# Reading an Antibody Interface on a Lipoyl-Binding Domain, One Variant at a Time

The target is a lipoyl-binding domain-containing protein from Actinomycetota; domains of this family carry a lipoyl group on a lysine. The binder is an antibody Fv, a heavy-chain variable domain paired with a light-chain one. Residues are numbered sequentially along each chain.

Target sequence: MAIDITVPDISGEPAEVYLSEWLVGVGDEVAEGASIAVIEADKAQVEIITPSAGRVVTLHAQPDDQIRVGQVIAVLESP

Starting design: VH: EVQLVESGGGLVQPGGSLRLSCAASGFTIRSYWIHWVRQAPGKGLEWVASINPGNGRTSYADSVKGRFTISADTSKNTAYLQMNSLRAEDTAVYYCARDLVDRLRRIRYRAFEYWGQGTLVTVSS VL: DIQMTQSPSSLSASVGDRVTITCRASQSINNNLAWYQQKPGSAPSLLIYSADTLHSGVPSRFSGSRSGTDFTLTISSLQPEDFATYYCQQTPISTPITFGQGTKVEIK

Co-folded model of the target and the binder:
């Protein structure tokens, strides 16, 4: 089962969001709540955490890319 | 309710070793960064080390690299700081702290939301 | 490494005063800054994160702001329980994590 990881809505308003860094790589096993990426939004850097455990299958963005709230940026495979 | 409780502080001679524990309750440490911050008597706060128990990533202040090791046992919901080759300047109250996470929005902020009460380490002849 | 220069190192104030504490980062850190209060004999407690976001349960007399690399903590009307030491912390995703030197707020 695939689990899509989307960019969260941080402020409730549309904002420019940038991917700063991946904290995981393709093939990594992650636990529920694990940090997977650093994003910059609303002038602060924060981490996106995964809602569930899984294995990283795909990363859809690169550091410094502009990304949007709701955009799928990673896919996990459920264990 | 979220709690962090440090233990293991005490008096130790220079060159000695000590292991601190940070027992967590009210949350699972696997899902959070855990930090050690120390404060020498009458001085400010100094970050020491951090661990993400979920993936095992660690980082250390330059002042403790090679001497201190941060670790975690998720089955005991406890983080540890192994301190070797202790020096007088390591004398401090050692706090553990947890970062701030909004689980509904899936966002982690790097601010330290919860702190333990601290445990005193005294390095003296 | 990012240095955080906090000022003043101490100040004396009366209940009801408006108190301003500043923290300057040695380079841009965006809004990656937190403020903590520490009372004698106790651990620090979080006041503000992301430069200007008030942590839950913190009284509204506390506020934070940013202008470039200058960050300000303001207490609009100082209360007896606000006599404490205040620290800023830059909160980068990478290390080292660094704190300002602290500002002690004392009764005049």
């Amino acid at each position: 089962m695939a689990i899509d990881i989307t960019v969260p809505d941080i402020s409730g308003e549309p904002a420019e969001v940038y991917l700063s860094e991946w904290l995981v790589g393709v093939g990594d096993e992650v636990a529920e709540g694990a940090s997977i990426a650093v994003i910059e939004a609303d002038k602060a850097q924060v981490e996106i955490i995964t809602p569930s455990a899984g294995r990283v299958v795909t990363l859809h963005a690169q550091p410094d890319d502009q990304i949007r709230v709701g955009q799928v940026i990673a896919v996990l495979e459920s264990p | 309710e979220v709690q962090l409780v440090e233990s293991g502080g005490g008096l130790v001679q220079p060159g000695g070793s000590l292991r601190l524990s940070c027992a967590a309750s009210g949350f699972t440490i696997r899902s959070y960064w855990i930090h050690w911050v120390r404060q020498a008597p009458g001085k400010g706060l100094e970050w020491v080390a951090s661990i993400n128990p979920g993936n095992g990533r660690t980082s250390y202040a330059d002042s403790v690299k090679g001497r201190f090791t941060i670790s975690a046992d998720t089955s005991k919901n406890t983080a540890y700081l192994q301190m070797n080759s202790l020096r007088a300047e390591d004398t401090a109250v050692y706090y553990c702290a947890r970062d701030l996470v909004d689980r509904l929005r899936r966002i982690r902020y790097r601010a330290f939301e919860y702190w333990g009460q601290g445990t005193l380490v005294t390095v003296s002849s | 490494d990012i240095q955080m220069t906090q000022s003043p190192s101490s100040l004396s104030a009366s209940v009801g005063d408006r108190v301003t504490i500043t923290c300057r980062a040695s380079q841009s850190i965006n809004n990656n800054l937190a403020w903590y209060q520490q009372k004698p004999g106790s651990a620090p407690s979080l006041l503000i994160y992301s430069a200007d976001t008030l942590h839950s349960g913190v009284p509204s007399r506390f506020s934070g702001s940013r202008s470039g690399t200058d960050f300000t903590l303001t207490i609009s009307s100082l209360q007896p329980e606000d006599f404490a030491t205040y620290y800023c912390q830059q909160t980068p995703i990478s290390t080292p994590i660094t704190f300002g030197q602290g500002t002690k707020v004392e009764i005049k």

The site on the target mixes two characters. Oily residues such as the target's Ile10, Val38, Val46 and Ile49 offer greasy surface, while Glu21, Glu32 and Glu47 bring negative charge and Lys43 a positive one. The starting heavy chain meets this site mostly through its third loop, CDR-H3, and the light chain through CDR-L1 and CDR-L3.

Each variant below is compared with the incumbent, the best design so far, which at first is the starting design. All structures and all effects on binding are computed estimates; none has been tested in the laboratory.

## 1. Heavy-chain R57K

Heavy-chain Arg57, in CDR-H2, only grazes the target's Glu21 and Leu23. The substitution keeps the positive charge on a different side chain.

After R57K, the binder is predicted to bind about as before, so the incumbent stays. Lys57 makes no steady contact with the target. The arginine's touch is so light that there is probably little to lose.

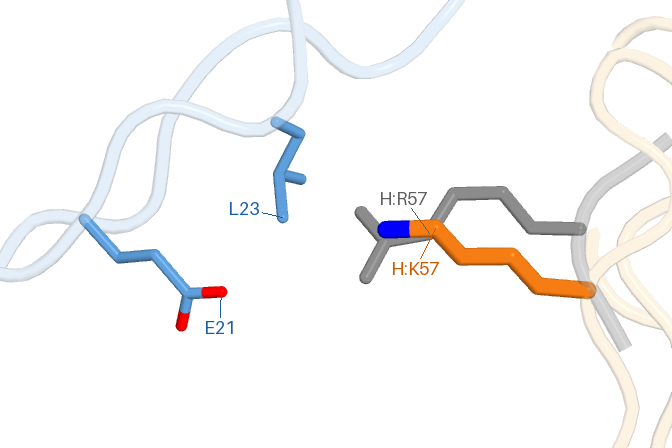
Heavy-chain R57K beside the target's Glu21 and Leu23, with the old side chain gray, the new one orange and the target's residues blue. Only one of the repeated predictions is pictured each time, with dashes for its possible hydrogen bonds; some don't hold up in repeat predictions, and the text doesn't count them.

## 2. Heavy-chain R105E + R106K with light-chain N30D

Heavy-chain Arg105 hydrogen-bonds to the backbone of the target's Ile10. Its neighbor Arg106 hydrogen-bonds to Thr6, pairs backbone to backbone with Ile49 and packs against Pro51. Light-chain Asn30, in CDR-L1, lightly brushes Glu40 and Lys43.

The variant's predicted grip on the target is far looser than before, and the incumbent stays. The model no longer settles on a trustworthy pose, so no new contacts can be read. Reversing the charge at position 105, close to the target's Asp9, may contribute, but the three substitutions cannot be separated.

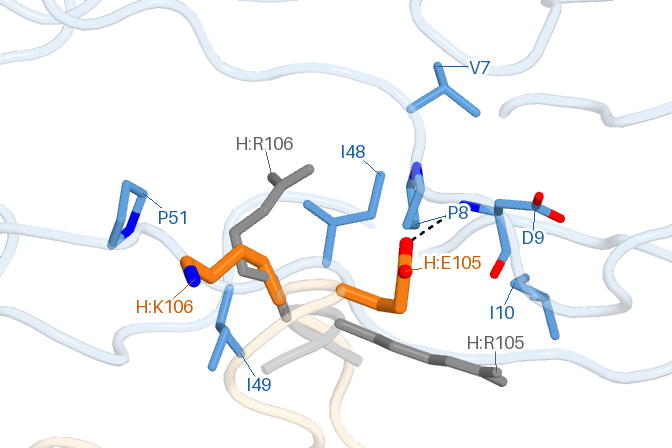
Heavy-chain R105E and R106K near the target's Pro8, Asp9, Ile10, Ile49 and Pro51.

## 3. Light-chain I93V

Light-chain Ile93, in CDR-L3, packs against the target's Val38, Gln45 and Glu47. Valine is also oily, but slightly smaller.

The I93V variant is expected to bind about as strongly, and the incumbent is unchanged. Val93 still packs on Val38 and Gln45, though its contact with Glu47 is gone. Keeping an oily side chain against Val38 is likely what matters most here.

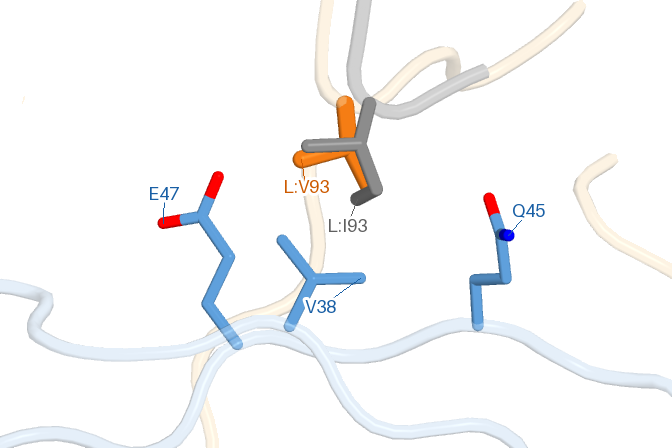
Light-chain I93V against the target's Val38, Gln45 and Glu47.

## 4. Heavy-chain I107N

Heavy-chain Ile107, in CDR-H3, nestles among the target's Pro8, Ile10 and Val46. The substitution puts a polar amide in place of an oily side chain.

It would seem that I107N leaves the predicted affinity for the target far lower; the incumbent stays. The modeled pose is too uncertain to show where Asn107 goes. A polar group is a plausible mismatch for such greasy surroundings.

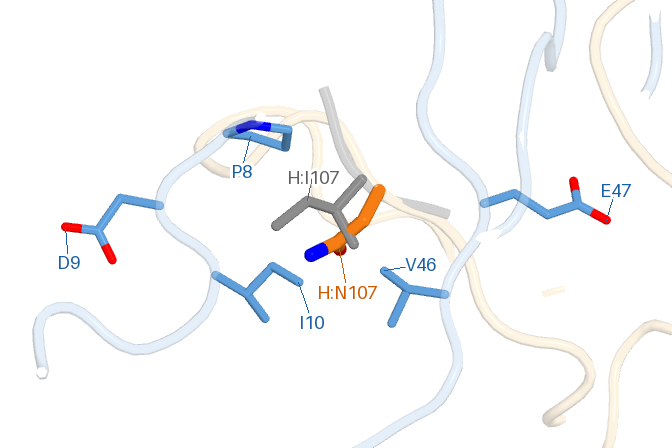
Heavy-chain I107N near the target's Pro8, Ile10 and Val46.

## 5. Heavy-chain R105K + I107D with light-chain S50I

This variant changes Arg105, which hydrogen-bonds to the backbone of the target's Ile10, and Ile107, which packs on Pro8, Ile10 and Val46. On the light chain it changes Ser50, in CDR-L2, which has no steady contact with the target.

After R105K + I107D + S50I, the binder is predicted to bind far more loosely, and none of the three is carried forward. Again no dependable pose emerges. A negative charge at position 107 would suit an oily pocket poorly, which may explain much of the loss, but this variant does not isolate it.

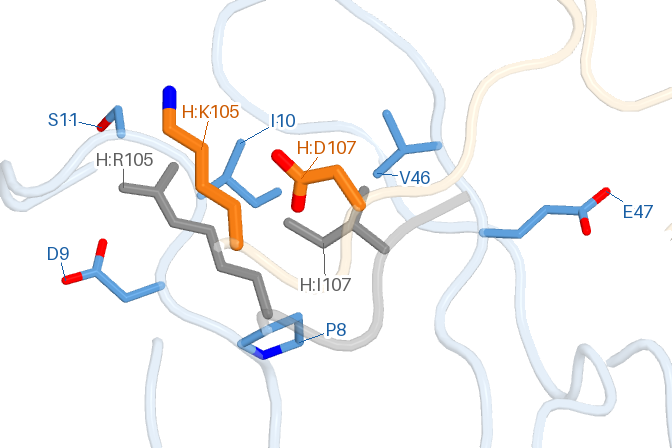
Heavy-chain R105K and I107D, laid onto the earlier design's pose, near the target's Pro8, Ile10 and Val46.

## 6. Heavy-chain I107L

Here the same Ile107, packed on the target's Pro8, Ile10 and Val46, becomes leucine, an oily side chain of equal size but different shape.

The I107L variant's predicted grip is no tighter or looser than before, so the incumbent stays. Leu107 packs on the same three residues, and heavy-chain Arg105 gains a hydrogen bond to the backbone of Asp9. The likely reason for the even result is that the oily character survives.

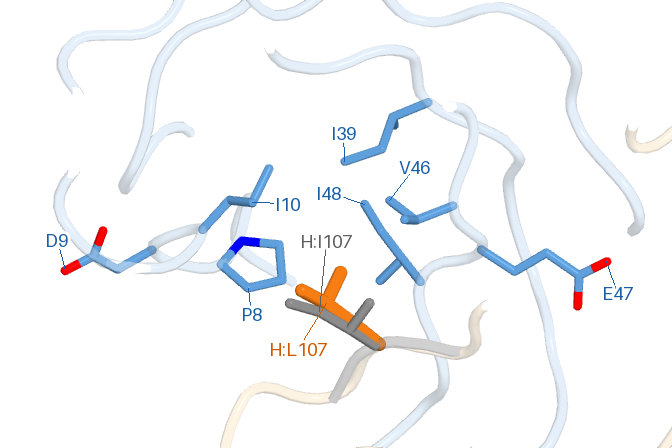
Heavy-chain I107L among the target's Pro8, Ile10 and Val46.

## 7. Heavy-chain R57P

Arg57, which grazes the target's Glu21 and Leu23, now gives way to proline, losing both its charge and its reach.

The R57P variant is expected to bind about as strongly, and the incumbent holds. Pro57 makes no steady contact. Across the interface, light-chain Asn31, Asn32 and Asp52 pick up polar contacts with Lys43 or Gln45, while Ile93 stops packing on Gln45. As the original contact is slight, its loss probably costs little.

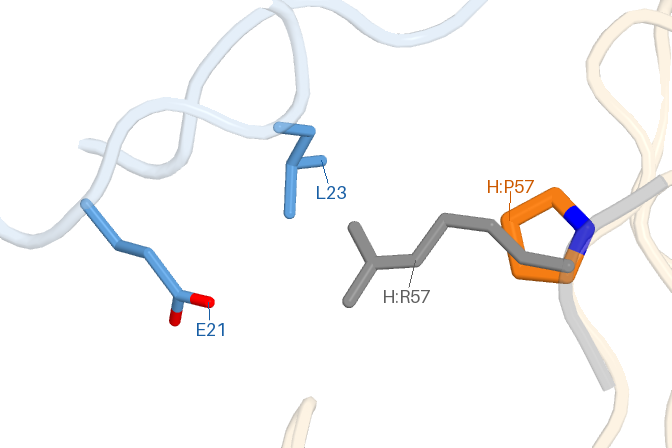
Heavy-chain R57P beside the target's Glu21 and Leu23.

## 8. Heavy-chain S31N

Heavy-chain Ser31, in CDR-H1, hydrogen-bonds to the backbone of the target's Glu32 and packs on Gly33. Asparagine is larger but still polar and uncharged.

It would seem that S31N leaves the predicted affinity for the target about where it was, and the incumbent stays. Asn31 merely skims Glu32 and Gly33. The contacts alone would suggest a loss, so they do not explain the even result; perhaps the serine's contribution is modest.

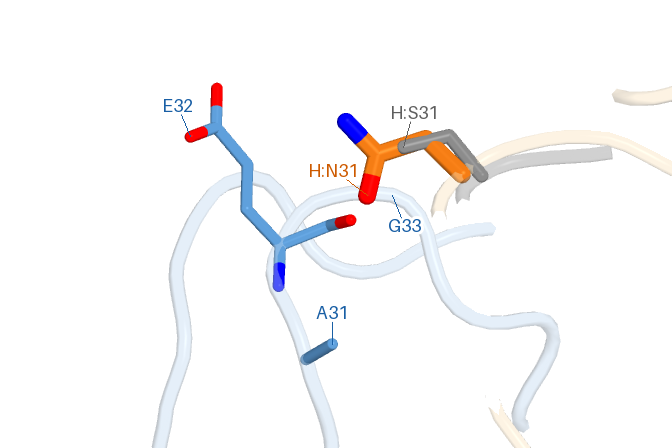
Heavy-chain S31N near the target's Ala31, Glu32 and Gly33.

## 9. Heavy-chain R108W

Heavy-chain Arg108 is the busiest residue of CDR-H3. Its side chain hydrogen-bonds to Ser35 and to the backbone of Gly33, forms a salt bridge with Glu47, and packs on Glu47 and Ile49. Its backbone also pairs with that of Glu47. Tryptophan is big and aromatic, but carries no charge.

After R108W, the binder is predicted to bind far more loosely, and the incumbent stays. No reliable pose is left to interpret. Tryptophan cannot replace the salt bridge to Glu47, which is a reasonable suspect.

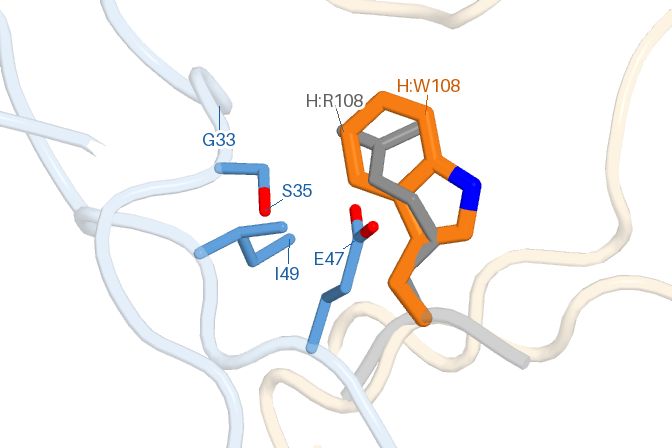
Heavy-chain R108W near the target's Gly33, Ser35, Glu47 and Ile49.

## 10. Heavy-chain S31T + R108I + R110T

Three heavy-chain residues change together: Ser31, bonded to the backbone of the target's Glu32; Arg108, with its network around Gly33, Ser35, Glu47 and Ile49; and Arg110, which forms its own salt bridge with Glu47.

The variant's predicted grip on the target is far looser than before, so all three are dropped. The modeled pose is not trustworthy. Two positive partners of Glu47 vanish at once, a likely cause, though the shares of the three cannot be told apart.

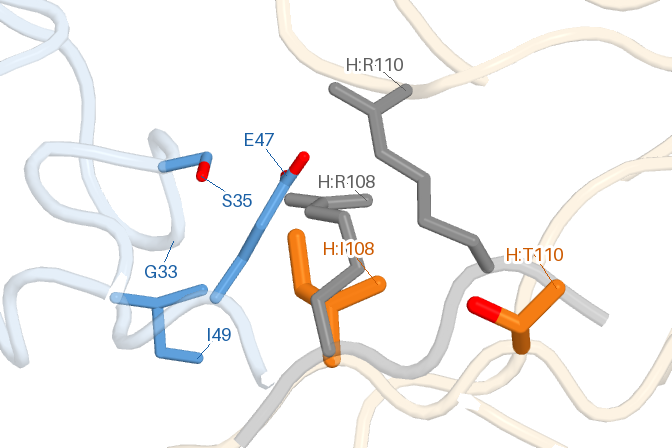
Heavy-chain R108I and R110T near the target's Gly33, Ser35, Glu47 and Ile49.

## 11. Heavy-chain R108G

Arg108, with the same salt bridge, hydrogen bonds and packing, is now cut back to glycine, which has no side chain beyond a hydrogen.

The R108G variant is expected to bind far more weakly; the incumbent stays. The model offers no confident placement. Everything the arginine side chain does, including its charge pairing with Glu47, is removed, and that probably accounts for the drop.

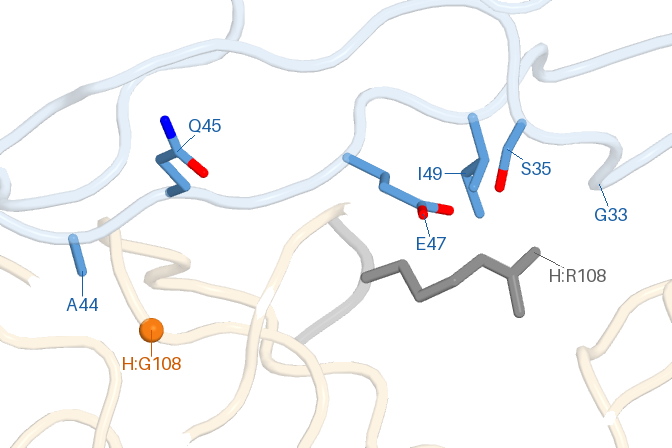
Heavy-chain R108G, laid onto the earlier design's pose, near the target's Gly33, Ser35, Glu47 and Ile49.

## 12. Heavy-chain R103Q + R105H + R108Y

Arg103 forms a salt bridge with the target's Glu32, Arg105 hydrogen-bonds to the backbone of Ile10, and Arg108 anchors the region around Glu47. All three arginines are replaced.

It would seem that R103Q + R105H + R108Y leaves the predicted affinity for the target far lower, and the incumbent stays. The pose is again unreliable. Losing positive charge opposite Glu32 and Glu47 is the likely theme, but no single substitution can be blamed.

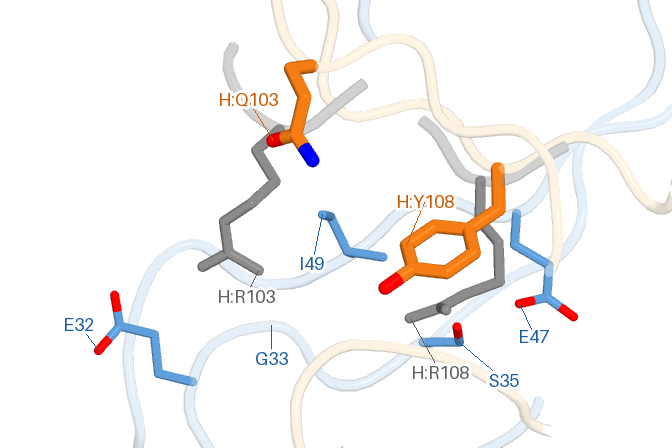
Heavy-chain R103Q and R108Y near the target's Glu32, Gly33, Ser35 and Glu47.

## 13. Light-chain N31D

Light-chain Asn31, in CDR-L1, pairs backbone to backbone with the target's Lys43 and packs on it. Aspartate is nearly the same size but negatively charged.

After N31D, the binder is predicted to bind more tightly, and this variant becomes the incumbent. Asp31 keeps both contacts and adds a salt bridge with Lys43. Light-chain Asp52 also forms a salt bridge with that lysine, and the backbone of Ser50 hydrogen-bonds to it. Opposite charges meeting at Lys43 are the likely reason.

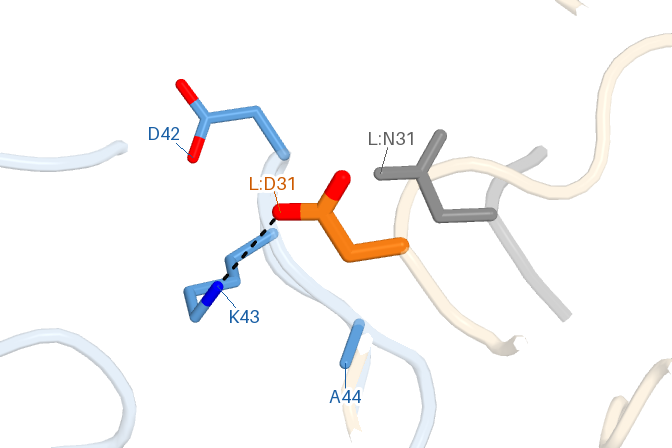
Light-chain N31D near the target's Asp42, Lys43 and Ala44.

## 14. Heavy-chain I107R

With light-chain Asp31 in place, position 107 changes again. Ile107 still packs on the target's Pro8, Ile10 and Val46; arginine is longer and positively charged.

The I107R variant's predicted grip is far looser than before, and the incumbent stays. No dependable pose remains. A charge is probably unwelcome among these oily residues.

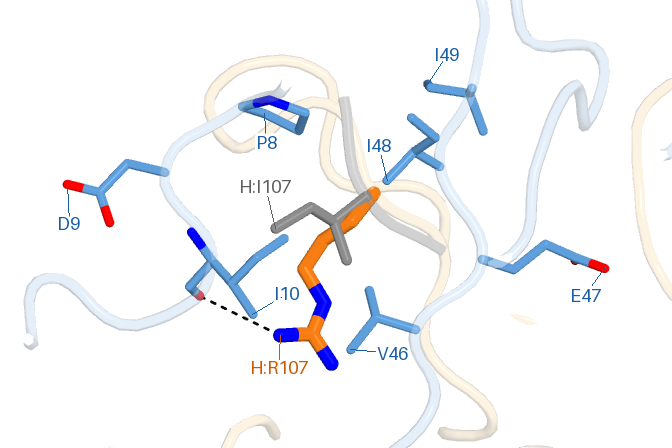
Heavy-chain I107R near the target's Pro8, Ile10 and Val46.

## 15. Heavy-chain Y109Q with light-chain N30S + S50E

Heavy-chain Tyr109 packs on the target's Val46. Light-chain Asn30 brushes the stretch from Glu40 to Lys43, and the backbone of Ser50 hydrogen-bonds to Lys43.

This variant is expected to bind more weakly, so the incumbent stays. Gln109 and Glu50 hold no steady contact, and Ser30 only skims Asp42 and Ala44. Asp31 loses its backbone pairing and packing with Lys43, while heavy-chain Arg103 gains a salt bridge with Glu32. Weaker contact around Val46 and Lys43 fits the result, without showing which substitution is responsible.

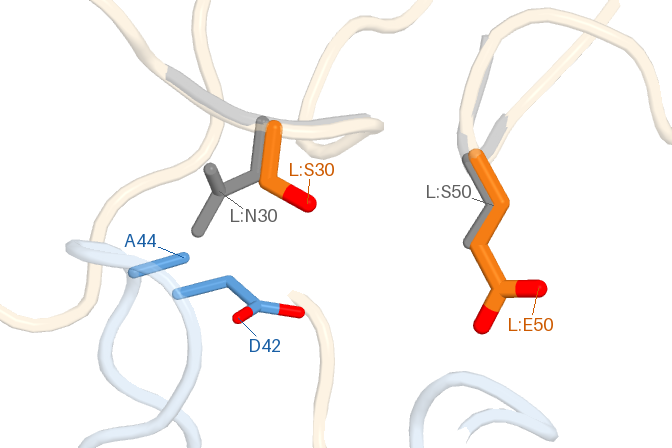
Light-chain N30S and S50E near the target's Asp42 and Ala44, with the old binder laid onto the new pose.

## 16. Heavy-chain R106L

Heavy-chain Arg106 hydrogen-bonds to the target's Thr6, pairs backbone to backbone with Ile49, and packs on Ile49 and Pro51. Leucine gives up the charge and the hydrogen-bonding side chain.

It would seem that R106L leaves the predicted affinity for the target higher, and the variant becomes the incumbent, now with Asp31 and Leu106. The bonds to Thr6 disappear, but the backbone pairing and the packing remain. Light-chain Ile93 gains a backbone hydrogen bond to Gln45. An oily side chain probably suits Ile49 and Pro51 better than a charged one.

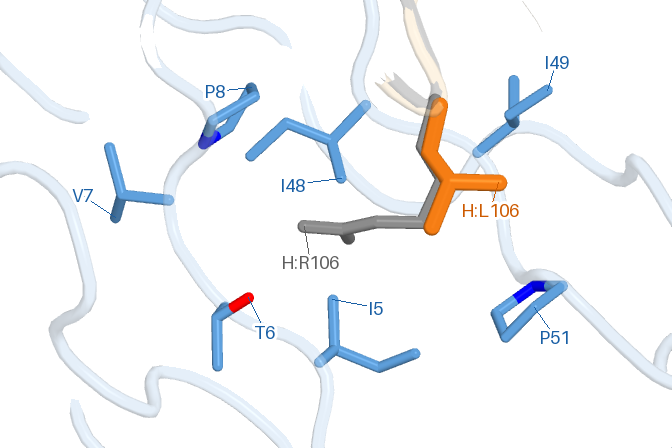
Heavy-chain R106L near the target's Thr6, Ile49 and Pro51.

## 17. Heavy-chain R105L with light-chain N30D + I93F

Arg105 hydrogen-bonds to the backbone of the target's Ile10. Light-chain Asn30 packs on Lys43, and Ile93 packs on Val38, Gln45, Val46 and Glu47 while its backbone bonds to Gln45.

After R105L + N30D + I93F, the binder is predicted to bind more tightly, and all three join the incumbent. Leu105 only grazes Pro8, Asp9 and Ile10, while Asp30 and Phe93 keep the contacts of their predecessors. The contact pattern therefore does not explain the gain. A larger aromatic surface at 93 and a negative charge near Lys43 are plausible contributors, but nothing separates them.

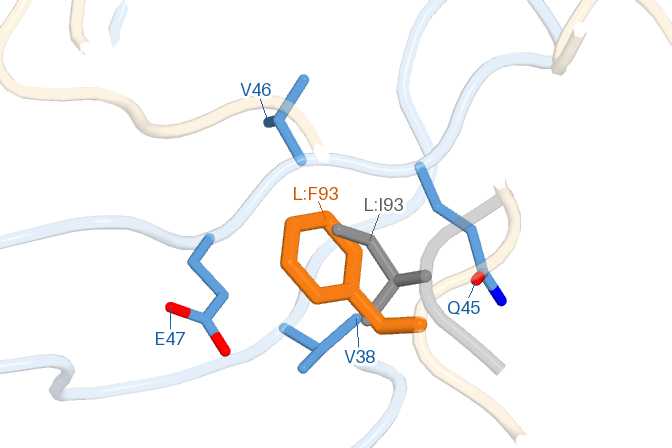
Light-chain I93F against the target's Val38, Gln45, Val46 and Glu47.

## The best design

The last incumbent is the overall best. It carries heavy-chain R105L and R106L with light-chain N30D, N31D and I93F, and is predicted to bind far more strongly than the starting design.

Final design: VH: EVQLVESGGGLVQPGGSLRLSCAASGFTIRSYWIHWVRQAPGKGLEWVASINPGNGRTSYADSVKGRFTISADTSKNTAYLQMNSLRAEDTAVYYCARDLVDRLLLIRYRAFEYWGQGTLVTVSS VL: DIQMTQSPSSLSASVGDRVTITCRASQSIDDNLAWYQQKPGSAPSLLIYSADTLHSGVPSRFSGSRSGTDFTLTISSLQPEDFATYYCQQTPFSTPITFGQGTKVEIK

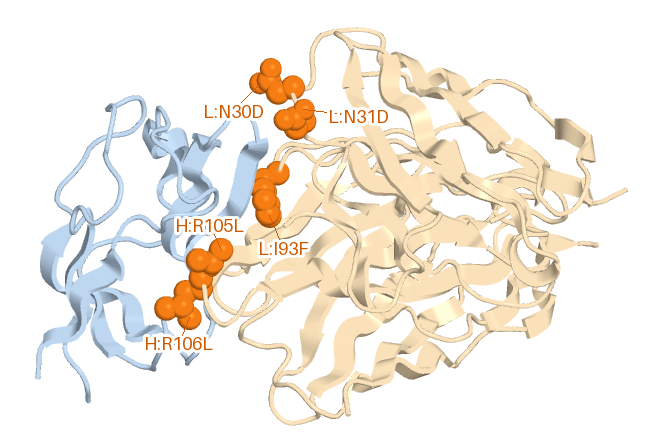
The whole final complex, target pale blue and binder pale orange, with the side chains that differ from the start as orange spheres.

## What this target wants from a binder

The predictions favor an oily center flanked by well-placed charges. Heavy-chain position 107 wants isoleucine or leucine against the target's Pro8, Ile10 and Val46; asparagine and arginine each fare far worse there alone, and aspartate does so in company. Position 108 wants arginine, for Glu47 and its surroundings: tryptophan and glycine fare far worse singly, isoleucine and tyrosine within combinations.

At heavy-chain 106, leucine is favored over arginine beside Ile49 and Pro51. On the light chain, aspartate at 31 suits the target's Lys43. Both predicted gains come from single substitutions.

Other lessons are softer. Light-chain 93 should stay oily: valine holds level, and phenylalanine appears in an improved combination. Leucine at heavy-chain 105 and aspartate at light-chain 30 share that gain, though aspartate at 30 also sits in a trio that fares far worse. Heavy-chain 57 tolerates lysine and proline, and 31 tolerates asparagine.

What to avoid, on these predictions, is polarity or charge at heavy-chain 107 and the loss of arginine at 108. Replacing the arginines at 103 and 110, or tyrosine at 109, is tried only in weakened combinations, so caution there is sensible but unproven.